Engineer: The target is an ImpA N-terminal domain-containing protein from Enterobacteriaceae: MSYTTERHLKTGNDPRSMPDYSSLREELAKLTHPARPDVNWGNVEKLALNLFDINGVELQTAAWYTLARAQQAGIQGFNEGMAILDALIRYQWSAMWPASAHARIEILSSLSKRLQQLFRTLSLHRADLLNSCA

The starting antibody Fv, numbered sequentially along each chain, is: VH: QVQLVQSGAEVKKPGSSVKVSCKASGYNFDRGIYHWVRQAPGQGLEWMGEIIPVLDLIDYNQRFKGRVTITADESTSTAYMELSSLRSEDTAVYYCARSTYEYGRALDIWGQGTLVTVSS VL: DIVMTQTPLSLSVTPGQPASISCRSSQSILNSKGKNLLHWYLQKPGQSPQLLIYEASNRFSGVPDRFSGSGSGTDFTLKISRVEAEDVGVYYCMQSWFIPFTFGQGTKLEIK

In silico complex, binder last:
Amino acid sequence: MSYTTERHLKTGNDPRSMPDYSSLREELAKLTHPARPDVNWGNVEKLALNLFDINGVELQTAAWYTLARAQQAGIQGFNEGMAILDALIRYQWSAMWPASAHARIEILSSLSKRLQQLFRTLSLHRADLLNSCA
Amino acid sequence: QVQLVQSGAEVKKPGSSVKVSCKASGYNFDRGIYHWVRQAPGQGLEWMGEIIPVLDLIDYNQRFKGRVTITADESTSTAYMELSSLRSEDTAVYYCARSTYEYGRALDIWGQGTLVTVSS
Amino acid sequence: DIVMTQTPLSLSVTPGQPASISCRSSQSILNSKGKNLLHWYLQKPGQSPQLLIYEASNRFSGVPDRFSGSGSGTDFTLKISRVEAEDVGVYYCMQSWFIPFTFGQGTKLEIK
């Protein structure tokens, strides 16, 4: 089901004052815990979709959505997330949050690093992944 | 002993940049979240941003309008903050601080502070 | 941005007497797990800030039991049951639920 790839994207604003964004940050912070409790990637996806509906689509939440989909469904999930990111970059670059090009590049670089790590464990070719995320 | 040690005081001219280092020791750097907080003379505390090095996840206070860049180097256990296009209003003590998964992102360890003076 | 408002901004206290500092947030900072992401710091003269209370009511390691925190949602209080000379400094509340993290204006505590 390509729910998000067939919609016109509603442009999102700064999500950082919204409780769902804070909940996403809490879930992802589990990766810093010494015991490494499992991230609930289904919850990350759910929270991201709620933010898309309430706030619209912005780059940071779309990056987390992509990571969550890839974690849950591999290359198929990755492709769903990349369709949203492509639509943002291609059609909304001038208007999307964050406004800073530097901040945008940092978000995409972080996502690329995380996806490289994931696809290494899934035996996907690393060079193809980097080309796709650039 | 867990500690954060910052680079020394700097004097800068308006329009230039400053990069402050924060070296962590006494624990696993990859388990920390590193923050930058500044304090102008006689003023309160202002959060500038954070980095989660293991995630390459960075969040900035938008009040700095893209003038702040936060980075980390895992191989040297060092966090960095660079502030560009300096103005006299940027004269402040710049603190690095750490949080972990515990304590709700409270800043449990602070560096000694780095005085940055911006004058013409 | 979430505004954190401290009252009073200044206190003069006779040693041995109690002190109370209020912090109010412009929005609730109670997270989905029932924790209030409100923290208290003390900055002694010439020093870096130090953590006193985390998550509204938990004393950080090494903090004397005369310090206590309470409150929920938007209204929080730091209490010192018996003020001592070493308690002099500026007290800050901070919220860590929303980006950017924001501090209160500070409350300067002095000995009368």
């Amino acid at each position: 089901m390509s729910y998000t790839t067939e919609r016109h994207l509603k442009t999102g604003n700064d999500p950082r004052s919204m409780p769902d964004y804070s909940s996403l940050r809490e879930e992802l912070a589990k990766l810093t815990h010494p015991a490494r409790p499992d991230v609930n990637w289904g919850n990350v996806e759910k929270l991201a979709l709620n933010l898309f509906d309430i706030n619209g689509v912005e780059l940071q939440t779309a990056a987390w959505y992509t990571l969550a989909r890839a974690q849950q469904a591999g290359i198929q999930g990755f492709n769903e997330g990349m369709a949203i990111l492509d639509a943002l970059i291609r059609y909304q670059w001038s208007a999307m949050w964050p406004a800073s090009a530097h901040a945008r590049i940092e978000i995409l670089s972080s996502l690329s690093k995380r996806l490289q790590q994931l696809f290494r464990t899934l035996s996907l070719h690393r060079a193809d992944l980097l080309n796709s995320c650039a | 002993q867990v500690q954060l040690v910052q680079s020394g005081a700097e004097v800068k001219k308006p329009g230039s940049s400053v990069k402050v280092s924060c070296k962590a020791s006494g624990y696993n750097f990859d388990r920390g979240i590193y923050h930058w907080v500044r304090q102008a003379p006689g003023q309160g505390l202002e959060w500038m941003g954070e980095i989660i090095p293991v995630l390459d996840l960075i969040d900035y206070n938008q009040r700095f309008k893209g003038r702040v860049t936060i980075t980390a180097d895992e191989s040297t256990s060092t966090a960095y903050m660079e502030l560009s296009s300096l103005r006299s209003e940027d004269t402040a003590v710049y603190y690095c601080a750490r949080s972990t998964y515990e304590y709700g992102r409270a800043l449990d360890i602070w560096g000694q502070g780095t005085l940055v003076t911006v004058s013409s | 941005d979430i505004v954190m408002t401290q009252t009073p901004l200044s206190l003069s206290v006779t040693p041995g007497q109690p002190a109370s500092i209020s912090c109010r947030s412009s929005q609730s900072i109670l997270n989905s797990k029932g924790k209030n992401l409100l923290h208290w710091y003390l900055q002694k003269p010439g020093q870096s800030p130090q953590l006193l209370i985390y998550e509204a009511s938990n004393r950080f390691s090494g903090v004397p039991d005369r310090f206590s925190g309470s409150g929920s949602g938007t209204d929080f209080t730091l209490k010192i049951s018996r003020v001592e000379a070493e308690d002099v400094g500026v007290y800050y509340c901070m919220q860590s639920w929303f980006i950017p993290f924001t501090f209160g204006q500070g409350t300067k505590l002095e000995i009368k």

Analyst: All structures and outcomes here are computed predictions, with no experimental check.

Engineer: The first round swaps light-chain W to N at position 97. What happens?

Analyst: This CDR-L3 tryptophan lies against target S22 and E26, with a backbone hydrogen bond to S22. The swap is predicted to be severely damaging. The antibody can no longer be placed reliably on the target, probably because the small, polar asparagine cannot cover the helix surface as the broad ring does.

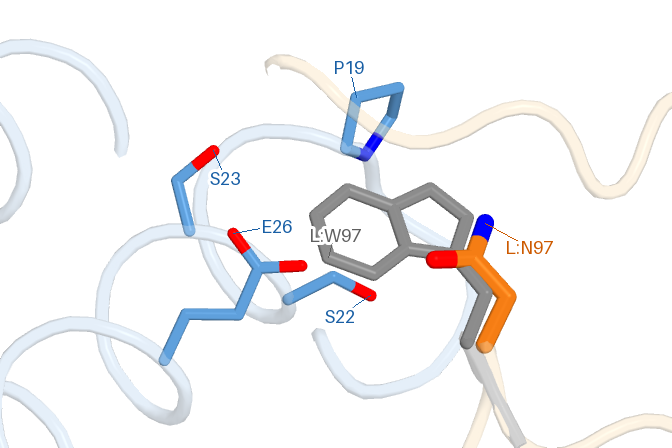
Light-chain W to N at position 97, with the old side chain gray, the new one orange, and target P19, S22, S23 and E26 blue. Only one of the repeated predictions is pictured each time, with dashes for its possible hydrogen bonds; the discussion ignores those that don't recur across predictions.

Engineer: What about light-chain S to T at position 32?

Analyst: The serine, in CDR-L1, only grazes target S23 and E26. Threonine is predicted to be tolerated, with no real change, so the start remains the running best. It still brushes target S23, while heavy-chain R31 gains contact with target T32 and heavy-chain D59 forms a salt bridge to target R16. This edge position seems to have room for an extra methyl group.

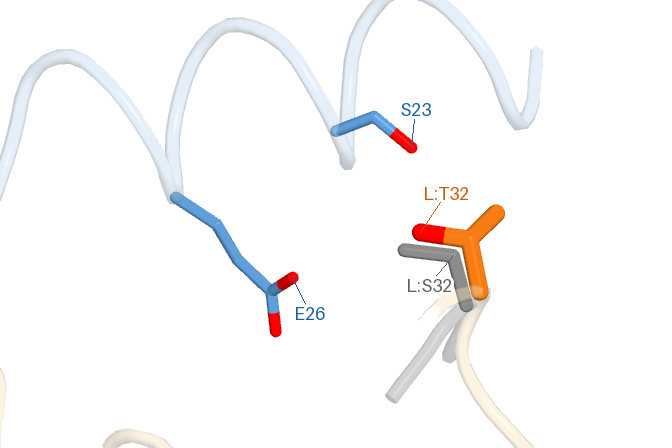
Light-chain S to T at position 32, beside target S23 and E26.

Engineer: And that same swap together with light-chain N to V at position 31?

Analyst: Light-chain N31 rests against target E26 and hydrogen bonds to it, next to the lightly engaged serine. The pair is predicted to be highly damaging, and no dependable pose emerges. Since the threonine alone is tolerated, valine is the likely cause: it has no side-chain donor to offer the glutamate.

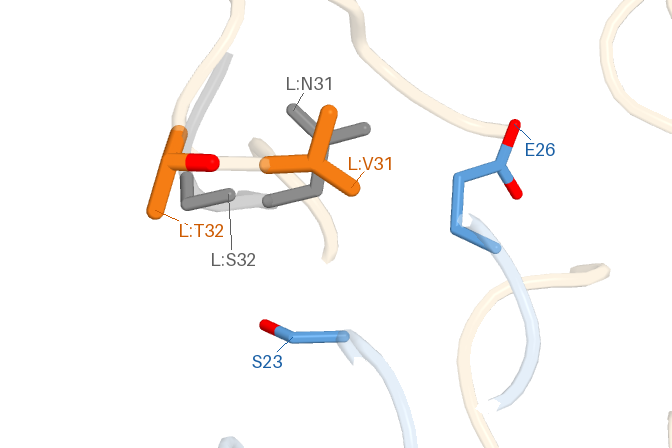
Light-chain N to V at position 31 and S to T at position 32, with target S23 and E26.

Engineer: How does heavy-chain I to M at position 52 fare?

Analyst: The isoleucine, in CDR-H2, hardly reaches target T32. Methionine is predicted to be advantageous, and this design becomes the running best. It packs against target A29 and T32, suggesting that a longer, flexible side chain spans the gap to the helix. Elsewhere, heavy-chain I33, L57 and D59 pick up target T32, R25 and R16 respectively, while heavy-chain R31 loses target P34.

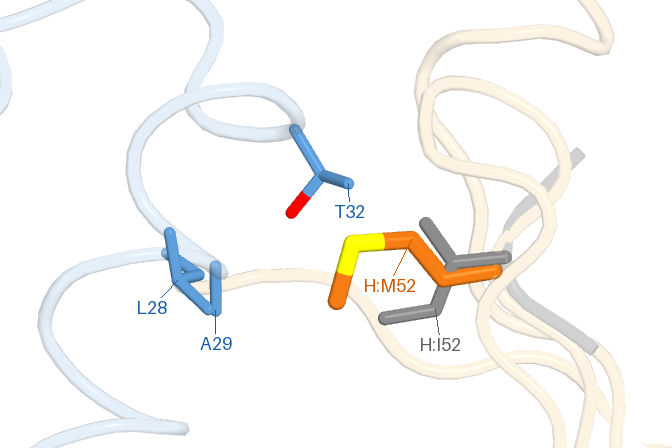
Heavy-chain I to M at position 52, near target L28, A29 and T32.

Engineer: This round combines heavy-chain M to I at position 52 with light-chain F to G at position 98. What follows?

Analyst: The methionine contacts target A29 and T32, and the CDR-L3 phenylalanine covers target S17 and P19. Together the swaps are predicted to be severely damaging, leaving the complex without a trustworthy arrangement. The starting design docks with isoleucine at that position, so the collapse points to glycine, which removes the ring and may loosen the loop.

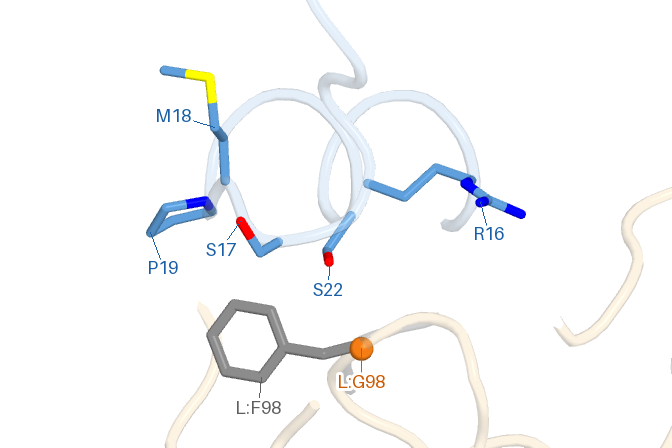
Light-chain F to G at position 98, laid onto the earlier design's pose, with target R16, S17, M18, P19 and S22.

Engineer: What about light-chain F to L at position 98, on its own?

Analyst: Again the ring starts against target S17 and P19. Leucine is predicted to be tolerated, about level with the running best, and is not carried forward. It retains target S17. Heavy-chain L55 gains target W64, while heavy-chain D59 loses target R16 and light-chain W97 loses target S23. A medium hydrophobic side chain apparently suffices here.

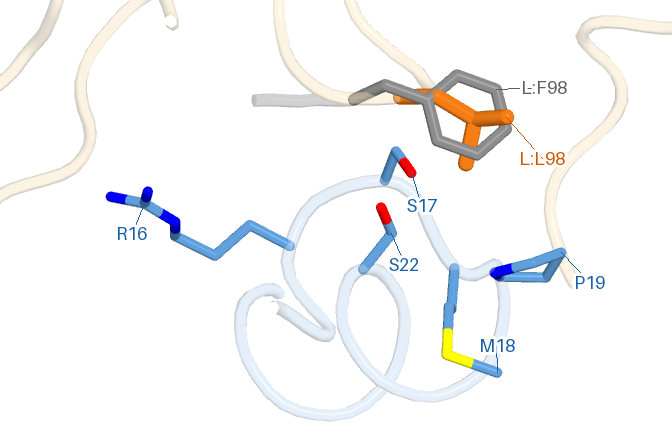
Light-chain F to L at position 98, alongside target S17, M18 and P19.

Engineer: And heavy-chain D to S at position 56?

Analyst: In the running best, this CDR-H2 aspartate just skims target S110. The swap is predicted to be tolerated but neutral, so aspartate stays. Serine sits against target S110 and makes a backbone hydrogen bond with it. The closer contact brings no evident benefit, and the negative charge seems dispensable.

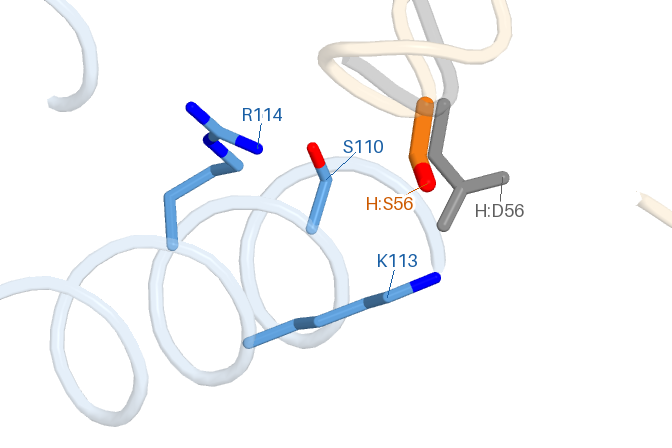
Heavy-chain D to S at position 56, with target S110, K113 and R114.

Engineer: What does light-chain I to Y at position 99 do?

Analyst: The isoleucine, in CDR-L3, leans on target R16. Tyrosine is predicted to be tolerated, leaving the running best unchanged. It contacts target Y21 and R25 instead and hydrogen bonds to R25, while heavy-chain D59 gains a hydrogen bond to target Y21. These gains may merely offset the lost packing.

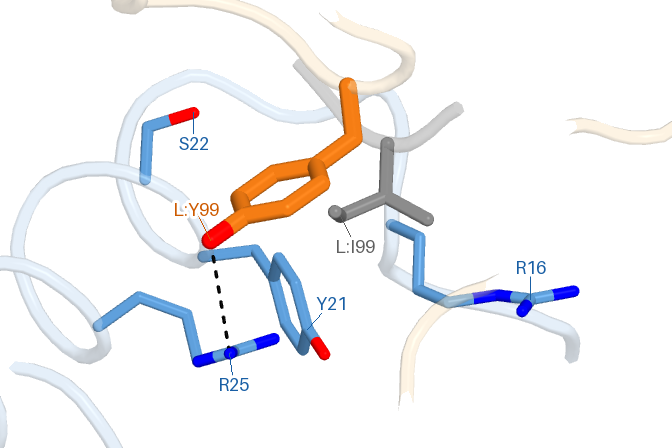
Light-chain I to Y at position 99, among target R16, Y21, S22 and R25.

Engineer: How about heavy-chain I to N at position 33?

Analyst: This CDR-H1 isoleucine presses against target T32. Replacing it is predicted to be damaging. Asparagine scarcely meets that threonine, and heavy-chain M52, L55 and L57 lose their packing with target T32, R114 and R25 respectively. The isoleucine probably both supplies a nonpolar contact and helps seat CDR-H2.

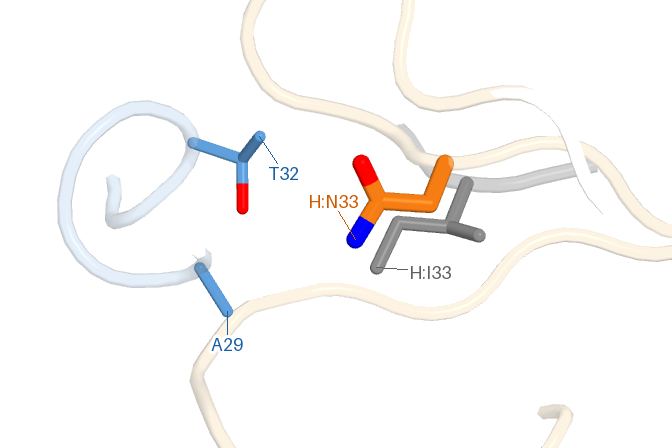
Heavy-chain I to N at position 33, next to target A29 and T32.

Engineer: This round pairs heavy-chain L to T at position 57 with light-chain I to L at position 99. How does it compare?

Analyst: Beforehand, the CDR-H2 leucine contacts target R25 and W64, and the light-chain isoleucine contacts target R16. The combination is predicted to be advantageous, and both swaps join the running best. Heavy-chain T57 only brushes target W64 and S110, while light-chain L99 lies against both target R16 and R25. Heavy-chain D59 loses its salt bridges to those arginines. Leucine may fit their aliphatic stems better, or threonine may relieve crowding, but neither swap is tested alone, so neither gets the credit.

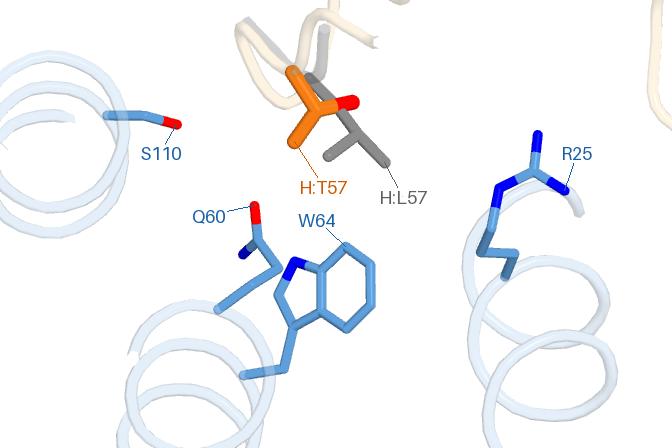
Heavy-chain L to T at position 57, with target R25, Q60, W64 and S110.

Engineer: What happens with heavy-chain L to V at position 55?

Analyst: This CDR-H2 leucine nestles among target L28, L31 and R114, with a backbone hydrogen bond to target S110. Valine is predicted to be strongly damaging. The hydrogen bond survives but the packing disappears, presumably because valine is too short. A restored salt bridge from heavy-chain D59 to target R25 and a backbone hydrogen bond between light-chain L99 and target R16 do not compensate.

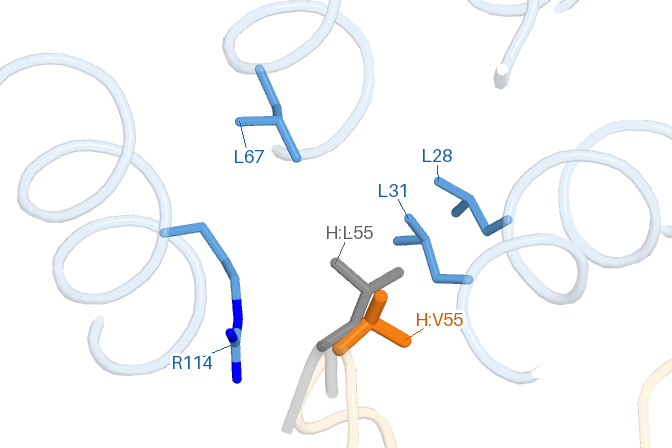
Heavy-chain L to V at position 55, facing target L28, L31, L67 and R114.

Engineer: And heavy-chain L to K at position 55?

Analyst: The leucine starts from the same contacts with target L28, L31, S110 and R114. Lysine, too, is predicted to be severely damaging, and it yields no convincing pose. It has length, but would likely put a charge against the target's leucines. Taken with valine, this suggests the site needs both reach and nonpolar character.

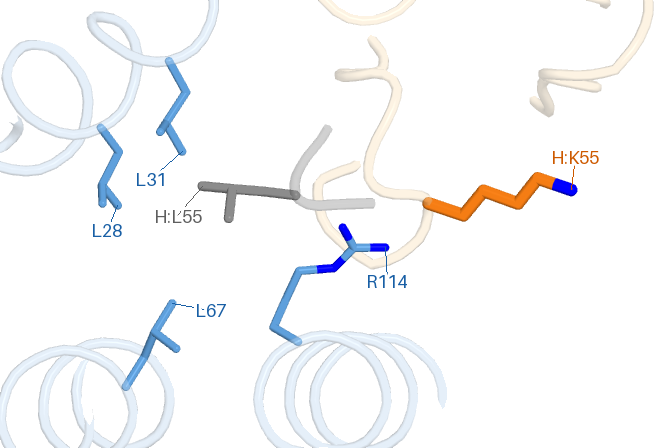
Heavy-chain L to K at position 55, laid onto the earlier design's pose, with target L28, L31, L67 and R114.

Engineer: What about heavy-chain G to E at position 32 plus heavy-chain T to N at position 57?

Analyst: The CDR-H1 glycine grazes target T32, and the threonine grazes target W64 and S110. This pair is predicted to be very damaging. Glutamate finds no stable partner, and asparagine makes only glancing contact with target R25, Q60 and W64. Among other shifts, heavy-chain R31 replaces heavy-chain E102 against target P34. The loop may need glycine's flexibility, but the contacts neither explain so large a drop nor identify the swap responsible.

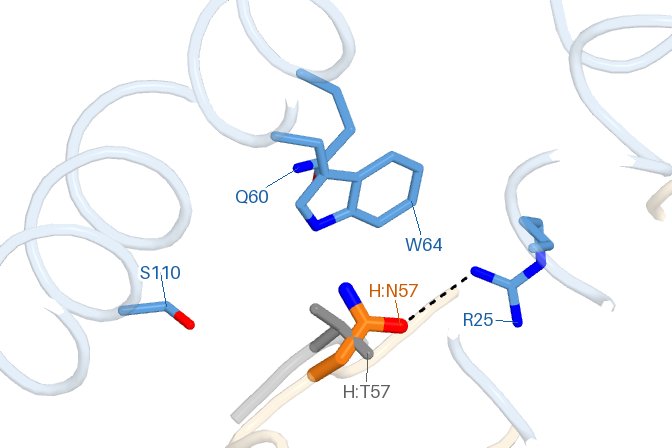
Heavy-chain T to N at position 57, near target R25, Q60, W64 and S110.

Engineer: How does heavy-chain Y to G at position 101 turn out?

Analyst: This CDR-H3 tyrosine spreads over target E26, A29, K30 and H33, with a backbone hydrogen bond to target T32. Glycine is predicted to be advantageous and enters the running best. Only the backbone hydrogen bond remains, so the contacts do not account for the gain. Perhaps the ring is crowded there, or glycine lets the loop settle with less strain.

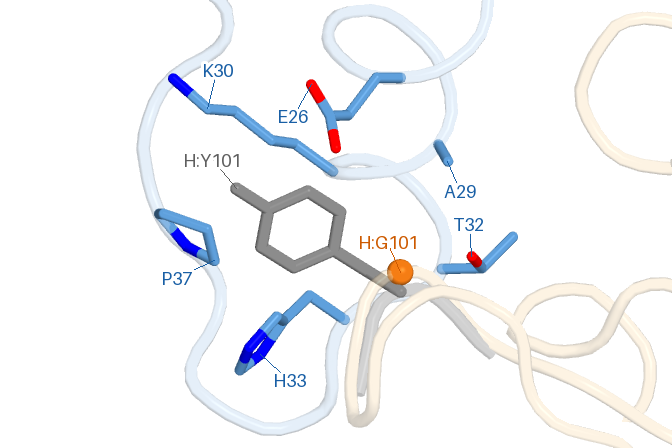
Heavy-chain Y to G at position 101, with target E26, A29, K30, T32 and H33.

Engineer: Which design ranks best overall?

Analyst: The one carrying heavy-chain M52, T57 and G101 with light-chain L99. It is predicted to be far better than the start, with a confidently modelled interface: VH: QVQLVQSGAEVKKPGSSVKVSCKASGYNFDRGIYHWVRQAPGQGLEWMGEIMPVLDTIDYNQRFKGRVTITADESTSTAYMELSSLRSEDTAVYYCARSTGEYGRALDIWGQGTLVTVSS VL: DIVMTQTPLSLSVTPGQPASISCRSSQSILNSKGKNLLHWYLQKPGQSPQLLIYEASNRFSGVPDRFSGSGSGTDFTLKISRVEAEDVGVYYCMQSWFLPFTFGQGTKLEIK

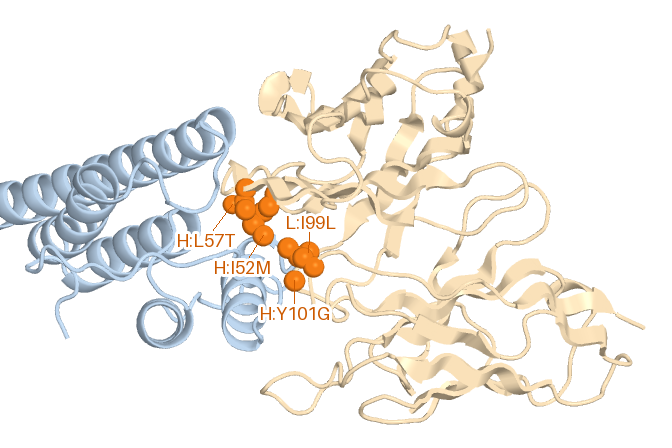
The whole final complex, with the target pale blue, the binder pale orange, and side chains that differ from the start as orange spheres.

Engineer: What does this target want from a binder?

Analyst: The predictions favor nonpolar side chains that reach the target helix from L28 to T32: heavy-chain leucine at 55, methionine at 52 and isoleucine at 33. At heavy-chain 101 they prefer glycine to tyrosine, with the backbone bond to target T32 intact. In the best design, heavy-chain E50 and D59 also form salt bridges to target R25, though no swap tests them.

On the light-chain side, they favor tryptophan at 97 over target S22, a hydrogen bond donor at 31 for target E26, and phenylalanine or leucine at 98 beside target S17. Light-chain L99 and heavy-chain T57 are favored as a pair. Light-chain 32 and 99 and heavy-chain 56 allow some variation.

They argue against shortening or charging heavy-chain 55, putting a small polar residue at heavy-chain 33 or light-chain 97, placing valine at light-chain 31 or glycine at light-chain 98, and combining heavy-chain E32 with N57.